The target was an acyl-CoA thioesterase from uncultured Pseudoteredinibacter sp.

Target sequence: MHQIPILPRSSETNSGGHIGATALSVWFEEGCQAFIVHILPGFDFNYFMARTEQNFLREIFHGTEVSVRNYVHKIGNSSVSIGHQVWQNDQLCSEAISVVVYVSRESNKPAPLPDFVRETLQKHLKPEESDN

Starting nanobody, numbered sequentially along the chain: QVQLQESGGGLVQAGGSLRLSCATSTHLNGIIYVAWFRQAPGKEREFVAVLFLRTGYTDYANSVKNRFTISRDNAKNTVYLQMNSLKPEDTAVYYCAAKGPRYGFGFRVYQVNWGQGTQVTVSS

Predicted starting complex, target first:
Amino acid sequence: MHQIPILPRSSETNSGGHIGATALSVWFEEGCQAFIVHILPGFDFNYFMARTEQNFLREIFHGTEVSVRNYVHKIGNSSVSIGHQVWQNDQLCSEAISVVVYVSRESNKPAPLPDFVRETLQKHLKPEESDN
Amino acid sequence: QVQLQESGGGLVQAGGSLRLSCATSTHLNGIIYVAWFRQAPGKEREFVAVLFLRTGYTDYANSVKNRFTISRDNAKNTVYLQMNSLKPEDTAVYYCAAKGPRYGFGFRVYQVNWGQGTQVTVSS
Repeated sequence: MHQIPILPRSSETNSGGHIGATALSVWFEEGCQAFIVHILPGFDFNYFMARTEQNFLREIFHGTEVSVRNYVHKIGNSSVSIGHQVWQNDQLCSEAISVVVYVSRESNKPAPLPDFVRETLQKHLKPEESDN
Repeated sequence: QVQLQESGGGLVQAGGSLRLSCATSTHLNGIIYVAWFRQAPGKEREFVAVLFLRTGYTDYANSVKNRFTISRDNAKNTVYLQMNSLKPEDTAVYYCAAKGPRYGFGFRVYQVNWGQGTQVTVSS
């Protein structure tokens, strides 16, 4: 599973020293971009974020590195759902889904995923997510 | 749209070093990432390195790990690729690419913009 390390900053905490939801949204967006670069290097995957879902399972503390793990959750005609997990100290702290919509550079409108993009995304489906 | 200009390419002997520069037309804080790619004659363009500007996360192609380092200078709106222990197989045109917002159509789209490239030649 693809992952990126992030060190939570004290500026990202609430008054109790715990990471707030706004910081998590930034980490998930960064995770989405890093994942796309990793699996489709050099392809101009123009997109907009259509929807996000976030679950907060455990508090996250600044000063200890987190792992933001990324995978393909679902593949649509023009959209991709990217799954995210945040781990700290070997515990799952948050999960999210980011739905991105592919945009044609020529038309500036949503367009079907190119075949090679779809094929690449299929290789990164989380195995548990492929069970119906 | 952000415009990119590479510089710092040239001829170097194997084992030598070069530093490539990618100057951006906008402040780096508006850019999501800057990446380096390279293309040798007769080959496809390949990924070299990426720097995510908000978190500082970096990643590298396996062929360049521990030899190349990507970094930034915010005051100069510039991203660098320090290339050490160069090998003849590092010979290529090196391109920088930046992912940032595209304006003008009523909603924000993120897109990649490319520089024009700089030649690196490593002689044996």

All structures and outcomes below came from computation, and none was measured experimentally.

## Step 1: F52S/F107L/Y110G

Should F52S/F107L/Y110G be made, the prediction went, recognition of the target would deteriorate sharply. In the starting design, Phe52 in CDR2 lay against the target's helical Glu30, Gln33 and Ala34. In CDR3, Phe107 rested on target Phe48, and Tyr110 shared a backbone hydrogen bond with target Tyr47. The variant could not be placed reliably on the target. Losing these aromatic side chains probably removed too much packing surface, though their separate effects were not resolved here. The starting design remained the baseline.

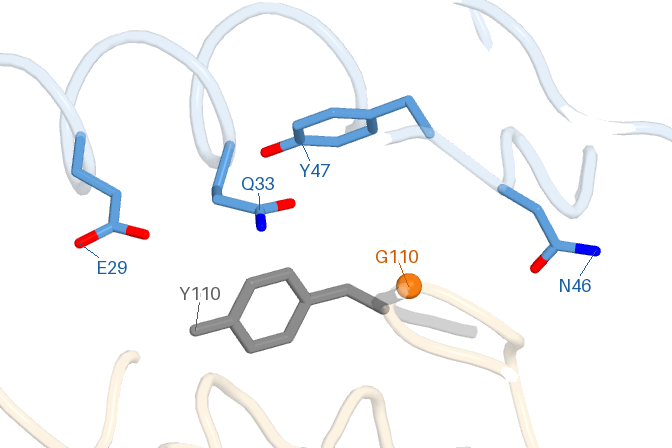
Y110G, with the variant laid onto the earlier pose near target Glu29, Gln33, Asn46 and Tyr47, showing the old side chain in gray, the new in orange and target residues in blue. Throughout, dashed lines are the polar contacts of just the one model drawn; a bond that most other predictions lack is treated as absent in the text.

## Step 2: F52I/Y57F

With F52I/Y57F, the binder was predicted to grip the target far worse. Tyr57, also in CDR2, had covered Ile4 and Pro5 on a target strand and Ala34 on the helix. No dependable pose emerged, even though both replacements were hydrophobic. Branched isoleucine may have been a poor stand-in for the flat Phe52 ring, but the loss of the Tyr57 hydroxyl could also have contributed. Both substitutions were dropped.

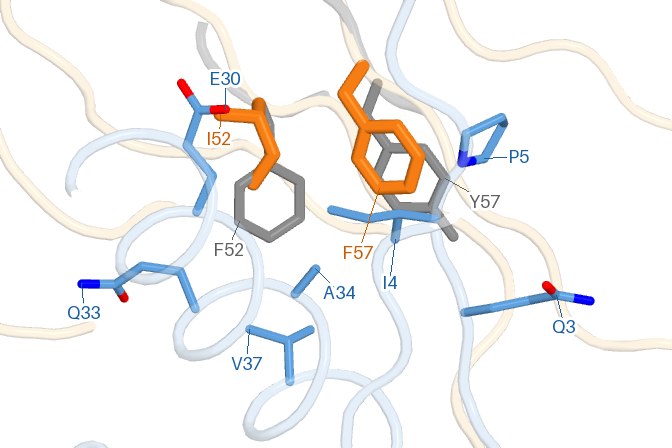
Y57F and F52I beside target Ile4, Pro5, Glu30, Gln33 and Ala34.

## Step 3: Y57F/D59G

Predicted binding, given Y57F/D59G, dropped steeply. Asp59 in CDR2 had only grazed target His38, so little direct contact was at stake there, and phenylalanine retained the ring at position 57. The variant nevertheless had no trustworthy pose. Glycine might have loosened CDR2, but the contacts did not explain a loss this large. The baseline stood.

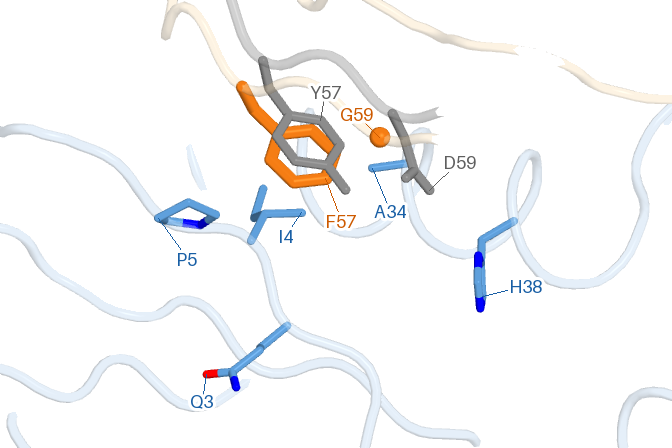
Y57F and D59G near target Ile4, Pro5, Ala34 and His38.

## Step 4: Y33F/R108P/V112L

The computed effect of Y33F/R108P/V112L on binding was positive. In CDR1, Phe33 kept the tyrosine's contact with target Val37 and also reached Gln33. In CDR3, Pro108 brushed target Tyr47 and Phe48, where arginine had brushed only Phe48. Leu112, like valine, leaned on target Asp44 and hydrogen-bonded through its backbone to Asp44 and Arg105. Proline may have stiffened the loop usefully, but no single substitution could be credited. All three entered the baseline.

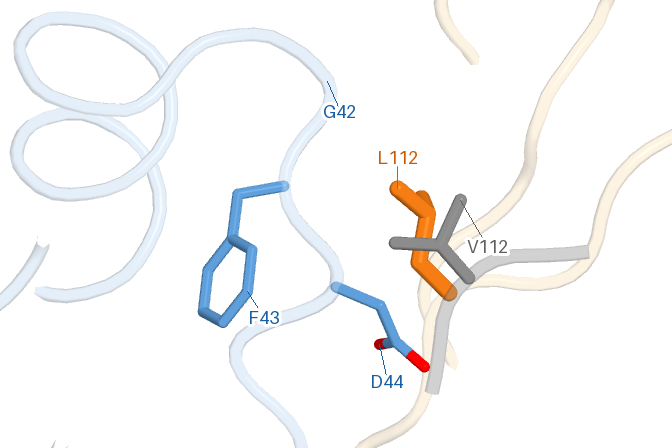
V112L next to target Gly42, Phe43 and Asp44.

## Step 5: R54S

Recognition was expected to deteriorate should R54S be made. In this baseline, Arg54 in CDR2 lay against target Val26 and formed a salt bridge with Glu29. Serine, short and uncharged, made only glancing contact with Val26 and Glu30, and binder Gln111 also came away from target Arg105. Losing the charge pair on this acidic stretch of helix was a likely cause. Arg54 was retained.

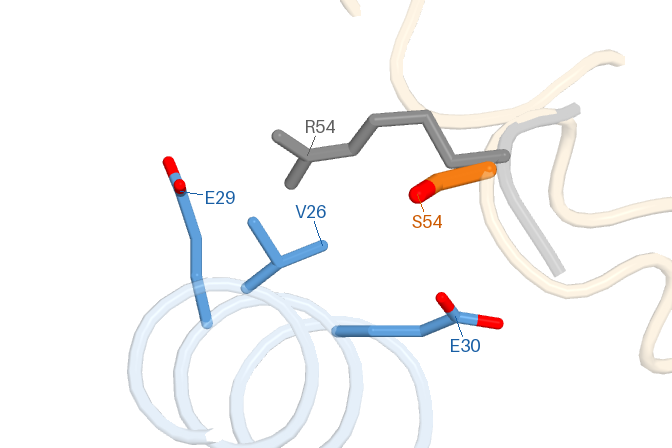
R54S facing target Val26, Glu29 and Glu30.

## Step 6: R102K

With R102K, the modelled grip was about the same. Arg102 in CDR3 had hydrogen-bonded to target Asn108 while sitting close to the like charge of target Arg105. Lysine held no lasting contact with the target. The lost bond and the relieved repulsion may have cancelled, or neither mattered much. The baseline kept arginine.

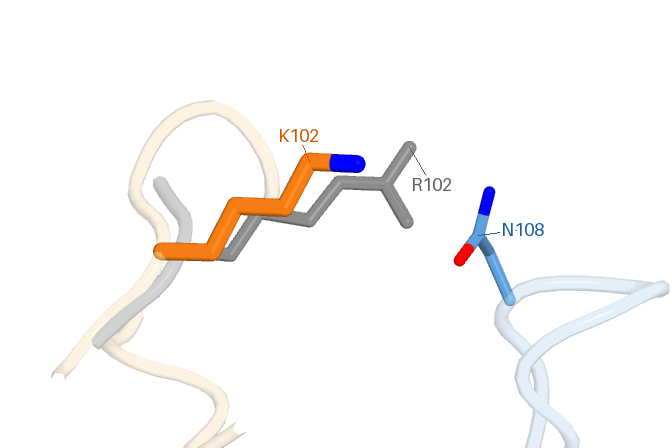
R102K near target Asn108.

## Step 7: F33Y/T55H

Given F33Y/T55H, computed binding rose. The restored Tyr33 sat on target Gln33 and Val37 just as phenylalanine had. In CDR2, Thr55 had touched target Ile6 and Glu30 and hydrogen-bonded to Glu30. His55 preserved these contacts and added hydrogen bonds to Glu12 and Trp27, while binder Arg54 lost its salt bridge to Glu29.

Histidine reaches farther than threonine and can both donate and accept hydrogen bonds, which plausibly suited this polar, acidic patch. It was never tested alone, so the gain belonged to the pair, and both were carried forward.

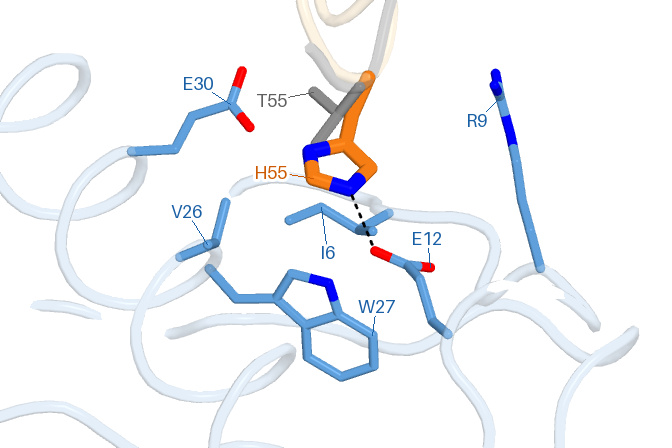
T55H among target Ile6, Glu12, Trp27 and Glu30.

## Step 8: F52S

The predicted effect of F52S on binding was strongly negative. Serine hydrogen-bonded to target Glu30 but gave up the ring's packing across Glu30, Gln33 and Ala34. Elsewhere, binder Arg54 left Val26, His55 lost its bond to Glu30 and Arg102 lost its bond to Asn108, although Asp59 gained one to His38. Made alone, this substitution suggested that the ring seated CDR2 on the helix in a way a small polar group could not. It may also have accounted for much of the loss in step 1. Phe52 stayed.

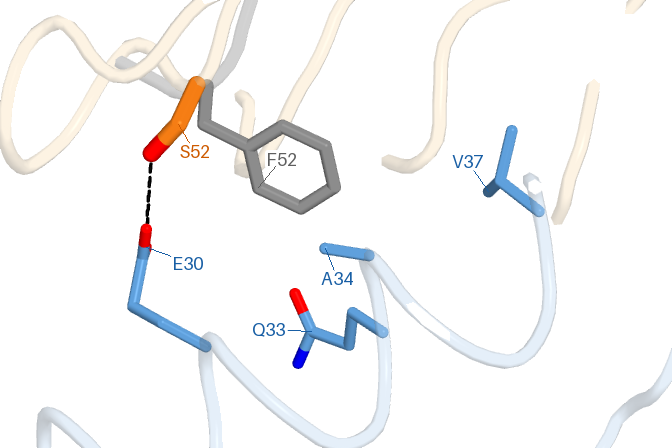
F52S against target Glu30, Gln33, Ala34 and Val37.

## Step 9: Y33W/D59Y/V109F

Should Y33W/D59Y/V109F be made, recognition was forecast to deteriorate. Trp33 held on to target Val37 but not Gln33, and Tyr59 pressed on His38. In CDR3, Phe109 lay on target Tyr47 and Phe48, whereas valine had met Val103. Binder Phe52 traded Glu30 for Val37, His55 lost its Glu12 bond and its Glu30 packing, and Arg54 moved against Glu30 and near the like-charged target Arg9. The added bulk seemed to have shifted CDR2 at a cost the new contacts did not repay. None of the three was kept.

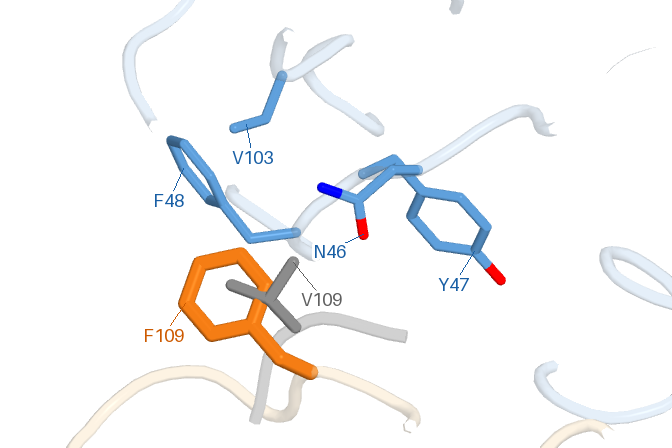
V109F near target Asn46, Tyr47, Phe48 and Val103.

## Step 10: P108L

With P108L, the binder was expected to hold the target about as well as before. Proline had only skimmed target Tyr47 and Phe48, and leucine skimmed those and Met49. The position appeared peripheral, and proline's rigidity did not seem essential. Pro108 remained in the baseline.

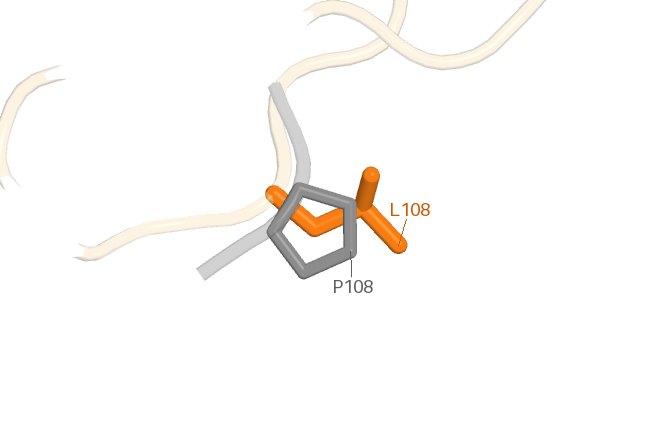
P108L, with no target residue close enough to be drawn.

## Step 11: V50I/Y57F/Y110L

Modelled binding, given V50I/Y57F/Y110L, fell a long way. Ile50 in CDR2 made firmer contact with target Val37 than valine had, while Phe57 kept Ile4 and Pro5 but lost Ala34. Tyr110 had packed against target Glu29 and Tyr47, hydrogen-bonded to Glu29 and paired backbones with Tyr47. Leucine left only faint contacts with those residues and Gln33.

New salt bridges, from binder Arg54 to Glu12 and Arg102 to Glu29, came with the loss of His55's packing on Glu30 and Arg102's bond to Asn108. Removing the Tyr110 anchor was a plausible cause of the decline, but every variant containing Y57F had also fared poorly. The baseline was unchanged.

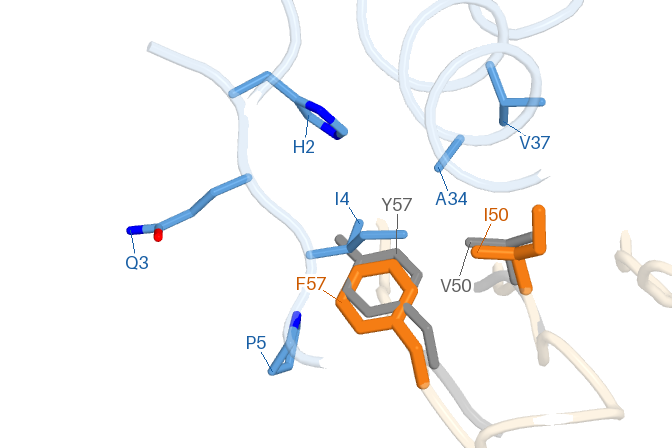
Y57F and V50I beside target Ile4, Pro5, Ala34 and Val37.

## Step 12: I32V/R54S

The modelled effect of I32V/R54S on binding was neutral. Val32 in CDR1 rested on target Gln33 as isoleucine had. Ser54 gave up Val26 but made a backbone hydrogen bond with target Arg9. Framework Phe37 lost its packing on target Pro41, as did His55 on Glu30. Unlike in step 5, Arg54 had no salt bridge to lose, which might explain the milder result, although I32V could also have compensated. Neither was adopted.

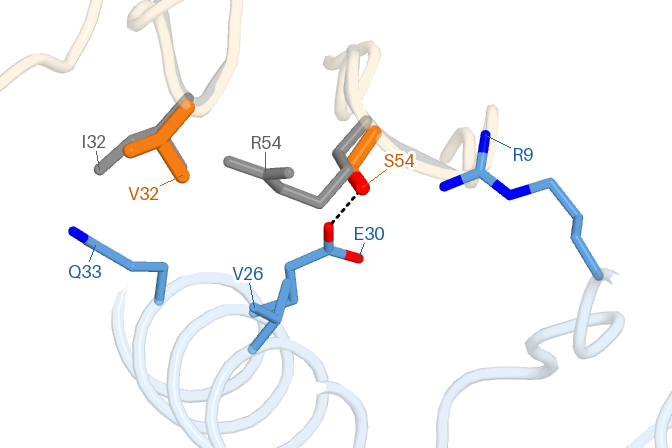
R54S and I32V near target Arg9, Val26, Glu30 and Gln33.

## Step 13: Y57V/P108E

Recognition was predicted to deteriorate should Y57V/P108E be made. Val57 still met target Ile4 and Pro5 but no longer reached Ala34, and binder Phe52 picked up Val37. Glu108 remained as loosely associated with target Tyr47 and Phe48 as proline had been. Reduced coverage at 57 without a polar bond in return, or an unpaired charge at 108, could have been responsible. The pair was discarded.

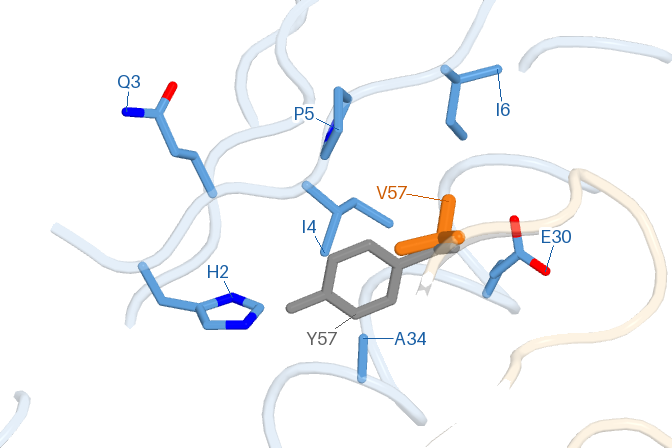
Y57V near target Ile4, Pro5, Ile6 and Ala34.

## Step 14: F52R/R54M/Q111Y

With F52R/R54M/Q111Y, the computed grip was much worse. Phe52 had covered the target helix, Arg54 had rested on Val26, and Gln111 in CDR3 had rested on Asn46. No reliable pose was obtained, so new contacts could not be read. The result fitted the other losses of the Phe52 ring, despite the nearby Glu30 that might have welcomed arginine, though the other two substitutions could have contributed. The baseline held.

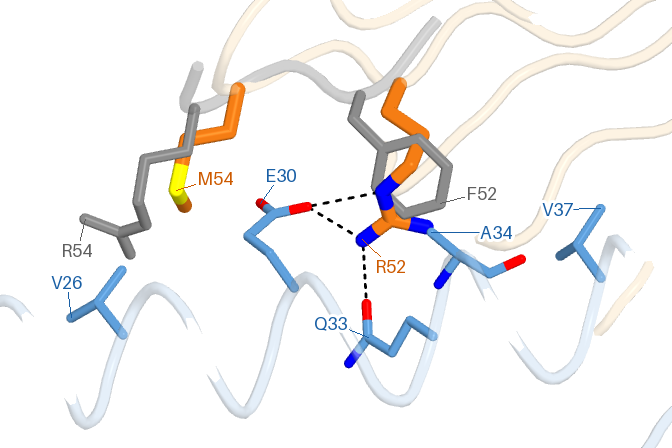
F52R and R54M by target Val26, Glu30, Gln33 and Ala34.

## Step 15: Y57N

Predicted binding, given Y57N, stayed level. Asparagine lost the ring's contacts with target Ile4 and Ala34, but still touched Pro5 and hydrogen-bonded to its backbone. Binder Phe52 shifted from Glu30 to Val37 and Asp59 bonded to His38, while the His55 bond to Glu12 and the Arg102 bond to Asn108 disappeared. A ring at 57 was thus dispensable, perhaps because a polar bond to the strand could replace some packing. Tyr57 was retained.

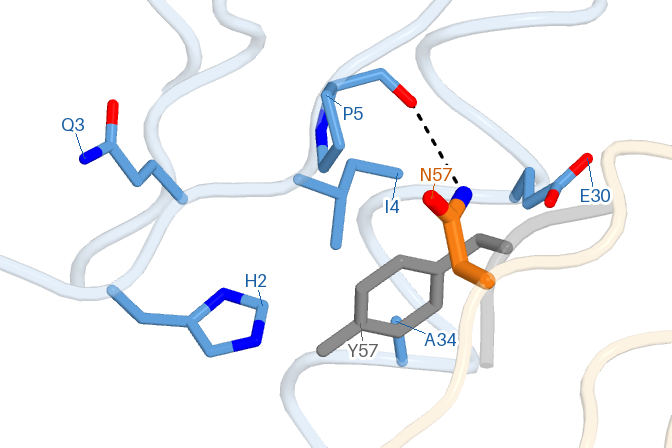
Y57N alongside target Ile4, Pro5 and Ala34.

## Step 16: L112N

The expected effect of L112N on binding was positive. Asparagine made the same contacts as leucine, lying on target Asp44 with backbone hydrogen bonds to Asp44 and Arg105. Farther away, binder Ile32 gained packing on Glu29, framework Phe47 reached Val37, and the Arg54 backbone bonded to Glu30, while framework Phe37 left Pro41 and Gly42. A polar amide may have suited these charged loop residues better than leucine, but the local contacts did not show why. Asn112 joined the baseline.

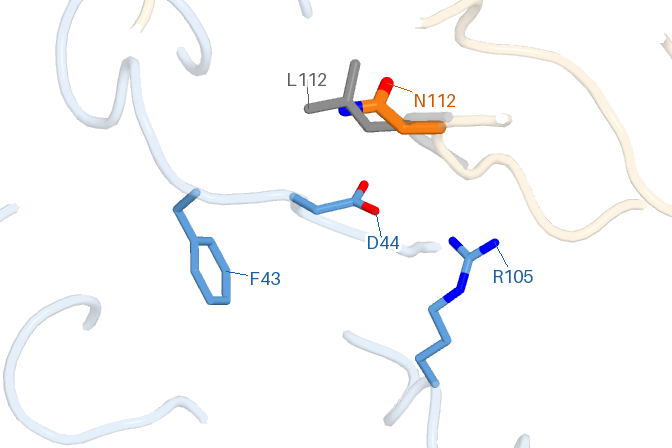
L112N beside target Phe43, Asp44 and Arg105.

## Step 17: Y33H

Should Y33H be made, modelled recognition would deteriorate markedly. Tyr33 had packed against target Val37, whereas histidine scarcely reached Val37 or Gln33. The backbone bond from binder Arg54 to Glu30 was lost as well. The smaller, more polar ring was probably a poor cover for the hydrophobic valine, which both tyrosine and phenylalanine had covered well. Tyr33 stayed.

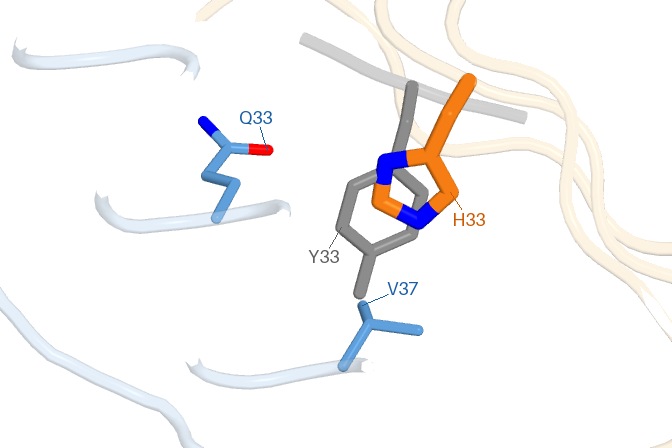
Y33H opposite target Gln33 and Val37.

## Final design

The best design was the baseline from step 16, which differed from the start by T55H/R108P/V112N. It was predicted to bind far better than the starting nanobody, and its interface was modelled with confidence.

Final sequence: QVQLQESGGGLVQAGGSLRLSCATSTHLNGIIYVAWFRQAPGKEREFVAVLFLRHGYTDYANSVKNRFTISRDNAKNTVYLQMNSLKPEDTAVYYCAAKGPRYGFGFPVYQNNWGQGTQVTVSS

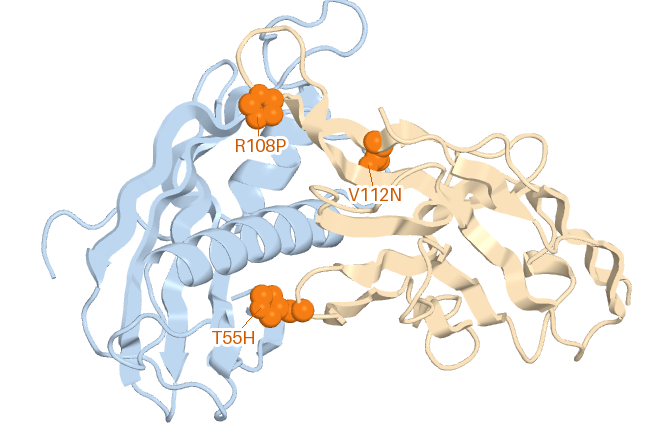
The whole final complex, with the target in pale blue, the binder in pale orange and side chains that differ from the start as orange spheres.

## What the predictions favored

On the target helix, the predictions favored phenylalanine at binder position 52, across Glu30, Gln33 and Ala34, and tyrosine or phenylalanine at 33, over Val37. Single substitutions gave the clearest evidence for these two positions. Around the target's acidic residues, they favored hydrogen-bonding histidine at 55, with arginine at 54 apparently most useful when it formed a salt bridge. Position 57 accepted tyrosine or asparagine against the strand at Pro5.

In CDR3, the favored design kept Tyr110 paired with the backbone of target Tyr47, Phe107 on Phe48, and Lys99 in a salt bridge with Asp44, though none of these was varied alone. Asparagine was preferred to leucine at 112, where the backbone bonded to Asp44 and Arg105. Position 102 tolerated lysine, and 108 tolerated leucine.

The predictions argued most directly against serine at 52 and histidine at 33. Other replacements of Phe52, replacements of Tyr110, phenylalanine or valine at 57, and extra bulk at 33, 59 and 109 together were also best avoided, with the caveat that these were seen only in combinations.